# Shaping an antibody against stage III sporulation protein D

The target is stage III sporulation protein D from Oscillospiraceae: MKERAVRLGEYIAEHGATVRSTARVFGISKSTVHKDISARLPAVQPALYEEVKAIIEKNKQERHIRGGMATKRKYAAQRQREQGR

The starting antibody Fv, with its heavy chain (HC) and light chain (LC) each numbered sequentially: VH: DVQLQESGPSLVKPSQTLSLTCSVTGDSIGYVAWSWIRKFPGNRLEYMGYVDYDGNTNYNPSLKSRISITRDTSKNQYYLDLNSVTTEDTATYYCANKLLRYWGQGTLVTVSA VL: DIVLTQSPATLSVTPGNSVSLSCRASQSVDIFLHWYQQKSHESPRLLIKFISFRASGIPSRFSGSGSGTDFTLSINSVETEDFGMYFCQQSLIPPYTFGGGTKLEIK

Modelled complex:
């Protein structure tokens, strides 16, 4: 059985999942996913961590752009999204 | 294990709405984001847009007045509606997840009088 | 929109030889550059994500490299199953865009 942090990282890498949706899928808390990804994954599989970090940061940037604020449509030329602050 | 399958008409008349369904098995669509892509004659690929896990959408600006991507999590399906089609919308349409790791088989839609 | 320019348009190769396919972006796409294979009558297949990470199940003869605007897909010892179209794709700046493709064909 692969370590949980690696299983979480692989799920994110294959699906483009968020910390929140990964937590739902694995039946664990968002803080547990975040801790596994931010602290444990870099120690055990640094290359997978870099891939997962890129996906998580991009999801945040695009979620911020996608959020329900009317003024976000004013940023049509640039799509960077962030949420989960 | 994740499988996607497009369904819908293969022929649509100009000015009508092109409507396609993507049926997903092996994963729940409610947890991740899902995309539509099309391939024109001549091998040009266009990313059309996606719907995320919260139901929010992101559309290619060239299509944003005509495109709608929606989903039904109870049926594990998501949908493409493209309004006011012309012959230039003739393409093979693919559903895929947002990272484009999993793709449907594609469905050719011809727009012709 | 970010334009991705792939070269050459067609590349003829004898199986067993190695090839490199180029993708050049009109502006930096950072690490958000991905490669796909599409064989006749099949859907696109993800090969490489984020410049250099092979997707699950992709043979080690495929590798990616580059940075910023200049990217390369390398195929070591081409096999007959590798012939088909290859596309690069950027996911940094919406709308996401694909390159025009390189056709890899038997010499």

Every structure and binding outcome here is a computer prediction rather than a measurement.

1. Is LC Phe32→Tyr harmful or helpful? Helpful, the prediction says. The phenylalanine in CDR-L1 rests against the target's Lys58. Tyrosine keeps that contact, also touches Ala54 and hydrogen-bonds to its backbone, so the added hydroxyl probably anchors an already useful ring. This becomes the best design so far.

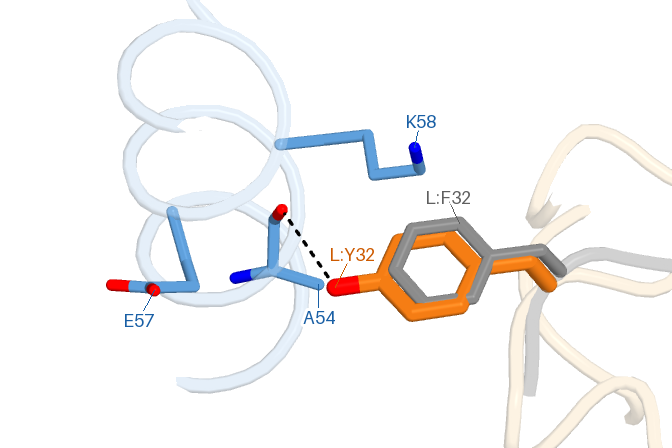
LC Phe32→Tyr beside Ala54 and Lys58, with the old side chain gray, the new one orange and target residues blue. Only one of the repeated predictions is pictured each time, with dashes for its possible hydrogen bonds; the text goes by what most predictions agree on, which may be fewer bonds.

2. How does HC Val32→Tyr alter recognition of the target? Predicted recognition worsens. This CDR-H1 tyrosine keeps valine's contacts with the target's His15 and Ala17 and adds a hydrogen bond to Tyr11. But HC Asp27, Asn97 and Leu99 lose contacts with the target's Glu14 or His15, suggesting that the ring crowds its neighbours. Valine stays.

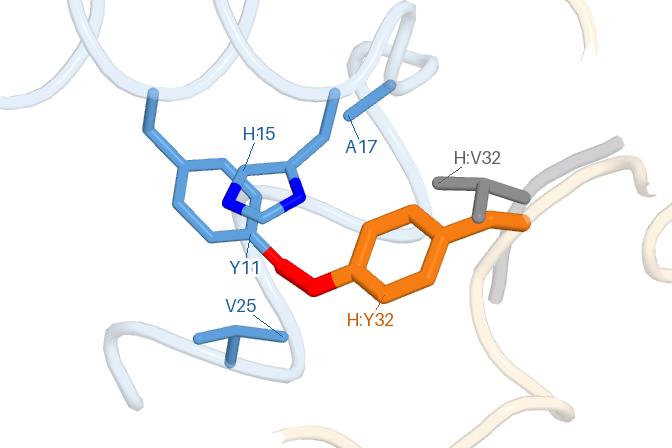
HC Val32→Tyr with the target's Tyr11, His15 and Ala17.

3. Is binding diminished in the HC Tyr31→Lys + LC Tyr32→Val variant? Yes, predicted binding falls sharply. The change removes rings that lie against the target's Arg24 and Val25 on the HC side, and Ala54 and Lys58 on the LC side. No reliable bound arrangement emerges, so neither substitution can be singled out. Both are dropped.

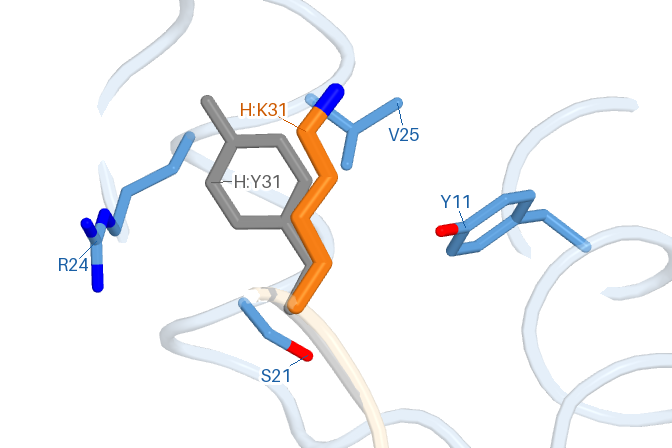
HC Tyr31→Lys, overlaid on the earlier pose, near the target's Ser21, Arg24 and Val25.

4. Any binding penalty from HC Lys98→Asn? Yes, a large predicted one. This CDR-H3 lysine forms a salt bridge with the target's Glu62. Asparagine instead hydrogen-bonds around Gly16, Lys58 and Asn59, the antibody shifts, and HC Tyr50 also loses its bond to Glu62. Neutral bonds seem a poor substitute for the charge pair, and lysine stays.

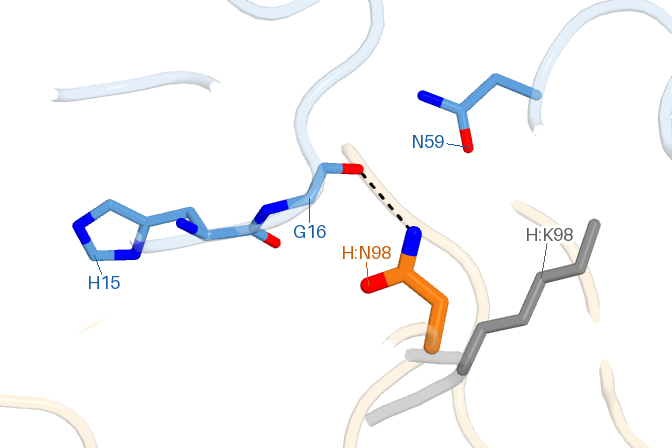
HC Lys98→Asn near the target's Gly16 and Asn59, with the old binder overlaid on the new pose.

5. Would HC Tyr31→Leu count as affinity maturation? No, predicted affinity stays about flat. Leucine still touches the target's Arg24, trades Val25 for Ser21 and preserves the backbone hydrogen bond to Ser21. The ring appears dispensable at this CDR-H1 position, but the change is not kept.

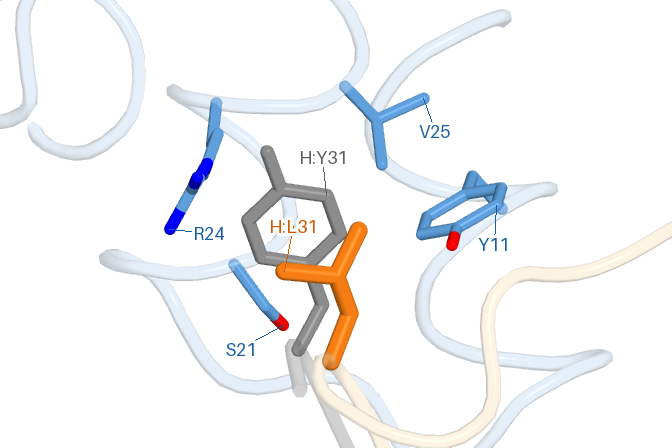
HC Tyr31→Leu beside the target's Ser21, Arg24 and Val25.

6. Does HC Tyr50→Thr + HC Asn56→Ala make the antibody stickier? No, it is modelled as less sticky. In CDR-H2, Tyr50 hydrogen-bonds to the target's Glu62 and Arg66, while the shorter threonine makes no lasting contact. Alanine settles against Arg66, which asparagine only grazed, but that apparently fails to compensate. Neither is kept.

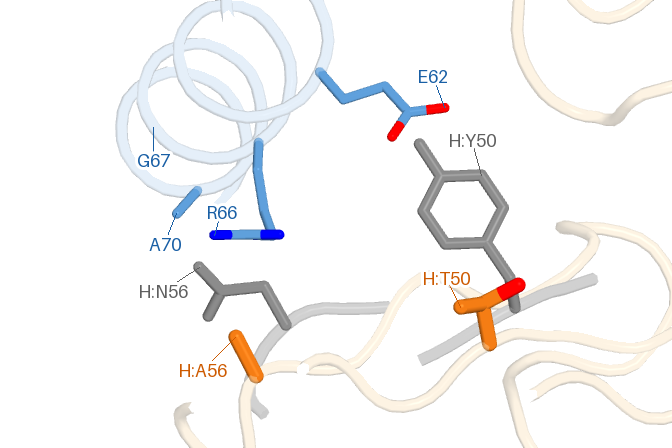
HC Tyr50→Thr and HC Asn56→Ala with the target's Glu62, Arg66 and Ala70.

7. Is HC Val32→Ser + HC Arg101→Phe harmful or helpful? Neither, by prediction. Serine gives up valine's hold on the target's His15 and Ala17. In CDR-H3, phenylalanine exchanges arginine's salt bridge with the target's Glu14 for packing against Glu14, His15, Gly16 and Ile55. The antibody repositions, and gains and losses may cancel. The pair is set aside.

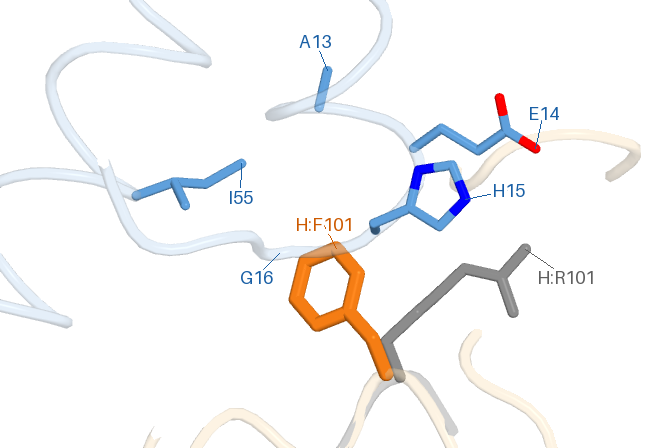
HC Arg101→Phe near the target's Glu14, His15 and Ile55, with the old binder overlaid on the new pose.

8. How does HC Val32→Trp + HC Tyr102→Asn affect recognition? It worsens in the prediction. Tryptophan lies against the target's Glu14 and His15, while asparagine loses tyrosine's contacts with both. The antibody moves, and HC Asn97 and Leu99 lose contacts as in round 2. Crowding is again plausible, though the missing tyrosine could also matter. Both are discarded.

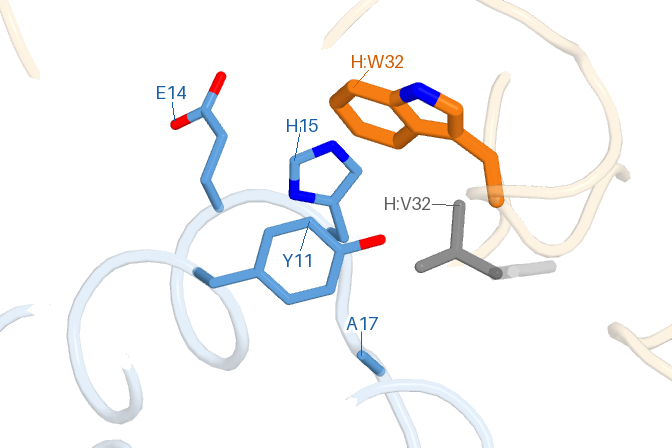
HC Val32→Trp with the target's Glu14, His15 and Ala17.

9. Is binding diminished in the HC Tyr31→Pro variant? No, predicted binding is about the same. Proline loses the target's Arg24 but keeps Val25 and the backbone bond to Ser21. As with leucine, that bond may matter more than the side chain. Tyrosine remains.

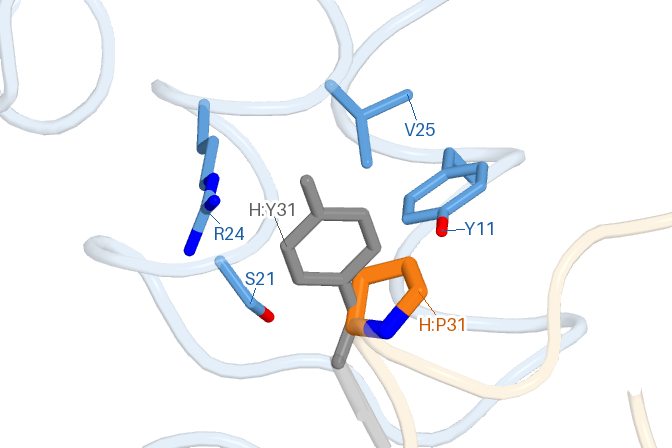
HC Tyr31→Pro beside the target's Ser21, Arg24 and Val25.

10. Any binding penalty from HC Tyr50→Gly? Yes, one is predicted. With no side chain, glycine cannot reach the target's Glu62 or Arg66, and the antibody shifts, losing more distant bonds to Glu14, His15 and Ser21. Alongside round 6, this suggests the tyrosine steadies the whole arrangement. It stays.

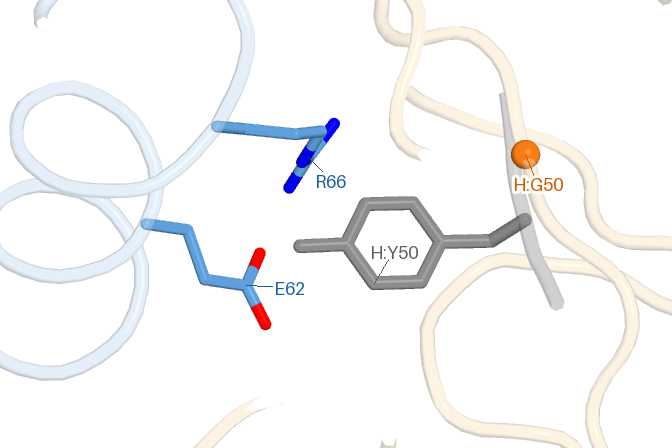
HC Tyr50→Gly with the target's Glu62 and Arg66.

11. Would HC Lys98→Glu mature affinity? No, it severely erodes predicted affinity. Glutamate finds a salt bridge with the target's Lys58 but puts negative charge beside Glu62, lysine's former partner. HC Tyr50 loses its Glu62 bond, and LC Tyr32 its bond to the target's Ala54. As in round 4, pairing with Glu62 looks essential, so lysine stays.

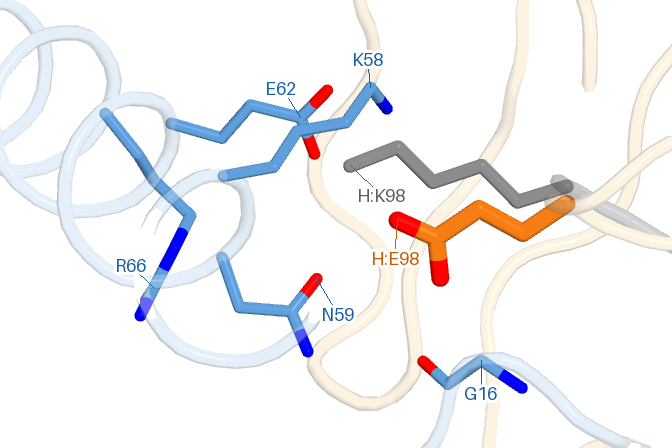
HC Lys98→Glu among the target's Lys58, Glu62 and Arg66.

12. Does HC Tyr31→His + LC Phe53→Asp make the antibody stickier? No, it is predicted to be far less sticky. Histidine keeps the contacts with the target's Ser21 and Val25. In CDR-L2, aspartate replaces packing on the target's Ala47 and Glu51 with a like charge beside Glu51. Since HC position 31 tolerates leucine and proline, repulsion is the likelier cause, though it is not isolated. Both are dropped.

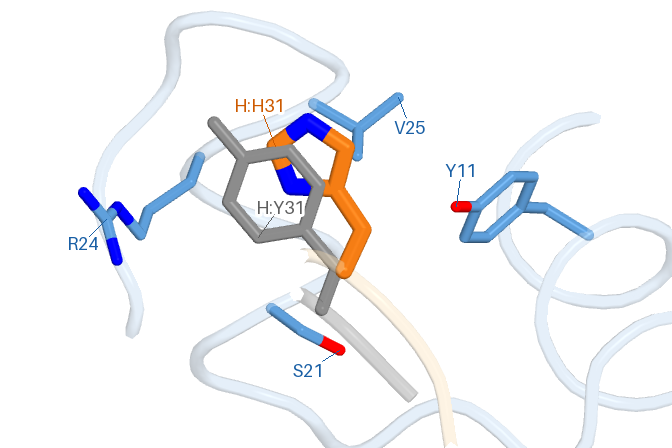
HC Tyr31→His beside the target's Ser21, Arg24 and Val25.

13. Is HC Leu99→Phe harmful or helpful? Harmful, according to the prediction. This CDR-H3 leucine fits against the target's His15 and Gly16, whereas phenylalanine leaves His15 for Lys58. HC Asn97 loses its bond to the target's Glu14, and LC Tyr32 lets go of Ala54. The ring may be too bulky, and leucine stays.

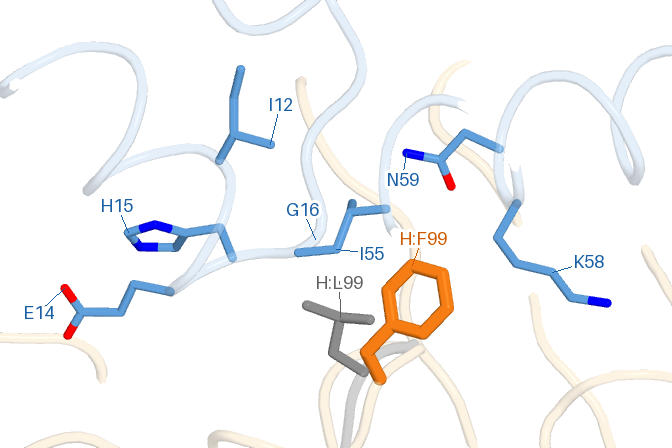
HC Leu99→Phe with the target's His15, Gly16 and Lys58.

14. How does HC Asn97→Asp alter recognition? Predicted recognition worsens greatly. This CDR-H3 asparagine hydrogen-bonds to the backbone of the target's Glu14; aspartate holds nothing consistently, and the antibody shifts. Aspartate lacks the amide's hydrogen-bond donor and brings negative charge near a glutamate, either of which could explain the loss. Asparagine stays.

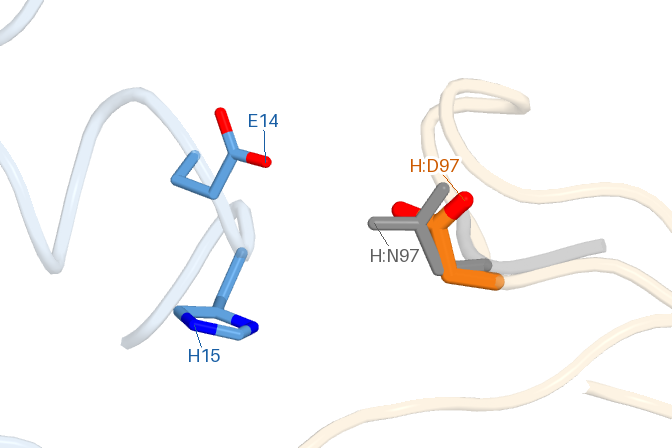
HC Asn97→Asp near the target's Glu14 and His15.

15. Is binding diminished in the HC Gly30→Ala variant? No, it is predicted to be essentially unchanged. Neither residue makes a stable target contact from this spot in CDR-H1, so the extra methyl probably has little to act on. It is not carried forward.

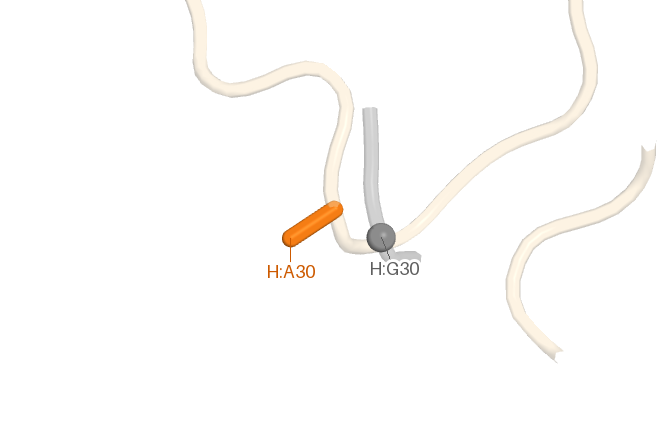
HC Gly30→Ala, with no target residue close enough to draw.

16. Any binding penalty from HC Asp54→Glu + LC Ser56→Asp? None is predicted, and no bonus either. The longer glutamate in CDR-H2 turns a glancing contact with the target's Arg20 into a salt bridge, while the CDR-L2 aspartate loses serine's faint contact with Glu14. The contacts do not explain why the bridge brings no net gain. Neither is kept.

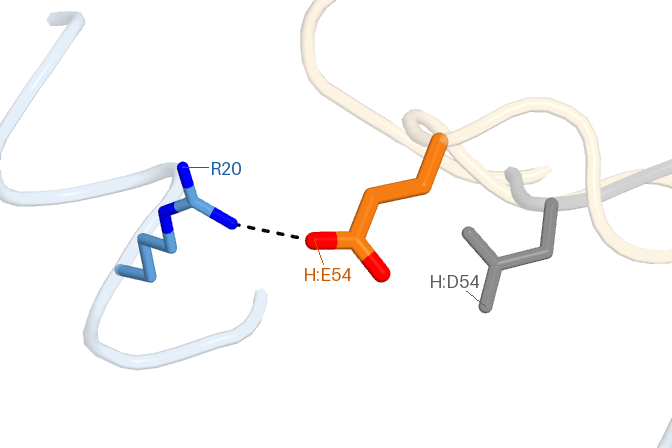
HC Asp54→Glu with the target's Arg20.

17. Would LC Phe53→Arg + LC Ser91→Asp count as affinity maturation? Yes, predicted affinity improves. Arginine keeps the packing on the target's Glu51 and hydrogen-bonds to the Ala47 backbone. In CDR-L3, where serine only brushed the target's Lys58 and Glu62, aspartate gains a salt bridge and a backbone hydrogen bond with Lys58. Both charges seem to suit their surroundings, though the credit cannot be divided. This is now the best design so far.

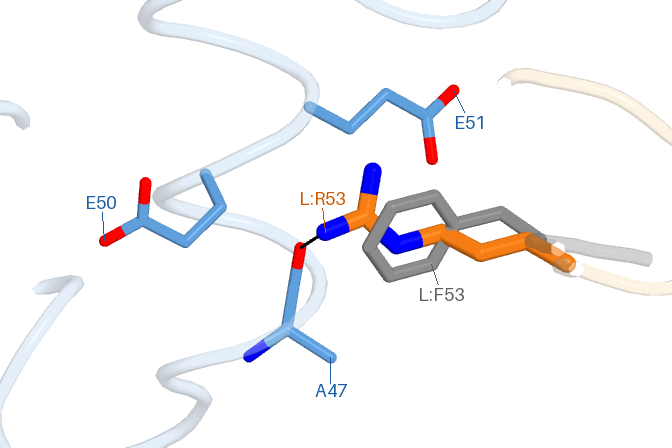
LC Phe53→Arg beside the target's Ala47, Glu50 and Glu51.

18. Does HC Tyr53→Trp + HC Leu99→Arg make the antibody stickier? No, predicted binding weakens. Tryptophan in CDR-H2 keeps the target's Thr18 and adds Asn59. Arginine extends leucine's contacts to the target's Glu14 and Ile55 and bonds to the Ala13 backbone, but HC Arg101 loses its own Ala13 bond and HC Tyr102 loses its packing on Glu14. Crowding at position 99 would fit round 13, though tryptophan may contribute. Both are dropped.

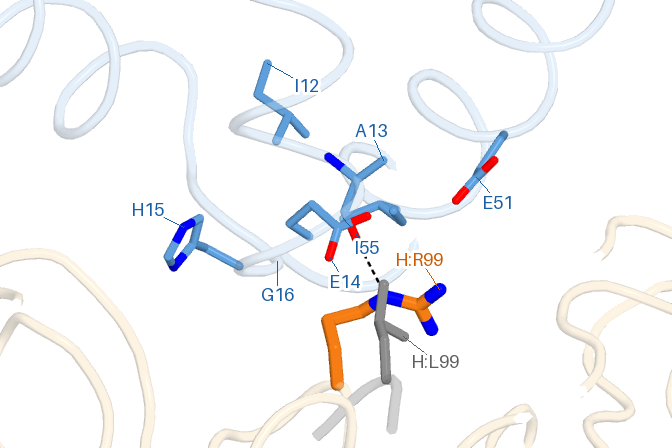
HC Leu99→Arg among the target's Ala13, Glu14, His15, Gly16 and Ile55.

The best design overall comes from round 17 and carries LC Phe32→Tyr + LC Phe53→Arg + LC Ser91→Asp. Its predicted binding is far better than the starting antibody's, with moderate confidence in the modelled interface.

Its sequence is: VH: DVQLQESGPSLVKPSQTLSLTCSVTGDSIGYVAWSWIRKFPGNRLEYMGYVDYDGNTNYNPSLKSRISITRDTSKNQYYLDLNSVTTEDTATYYCANKLLRYWGQGTLVTVSA VL: DIVLTQSPATLSVTPGNSVSLSCRASQSVDIYLHWYQQKSHESPRLLIKFISRRASGIPSRFSGSGSGTDFTLSINSVETEDFGMYFCQQDLIPPYTFGGGTKLEIK

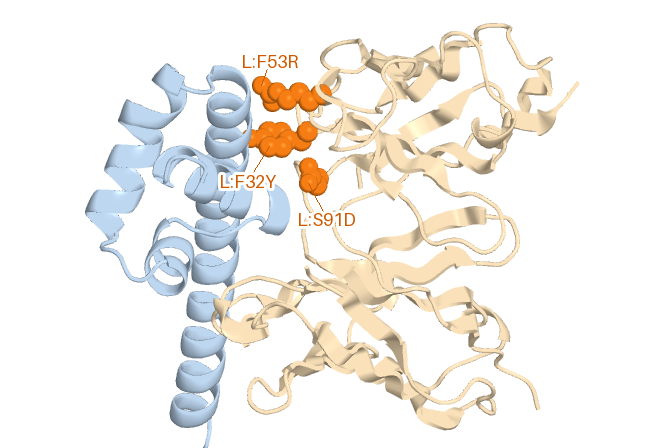
The final complex, with the target pale blue, the binder pale orange and the changed side chains as orange spheres.

So what does this target want? At its helical Glu62 and Arg66, the predictions favor a positive lysine at HC 98 for Glu62 and a tyrosine at HC 50 that bonds to both. Around the target's Glu14, His15 and Gly16, they favor a neutral amide at HC 97 and modest side chains at HC 32 and 99. For the target's Ala47 to Lys58 stretch, they favor tyrosine at LC 32, plus arginine at LC 53 together with aspartate at LC 91. HC 30 and 31 appear more forgiving.

The predictions argue against acids at HC 97, HC 98 and probably LC 53, against shortening HC Tyr50, and against bulky residues that gain contacts at their neighbours' expense.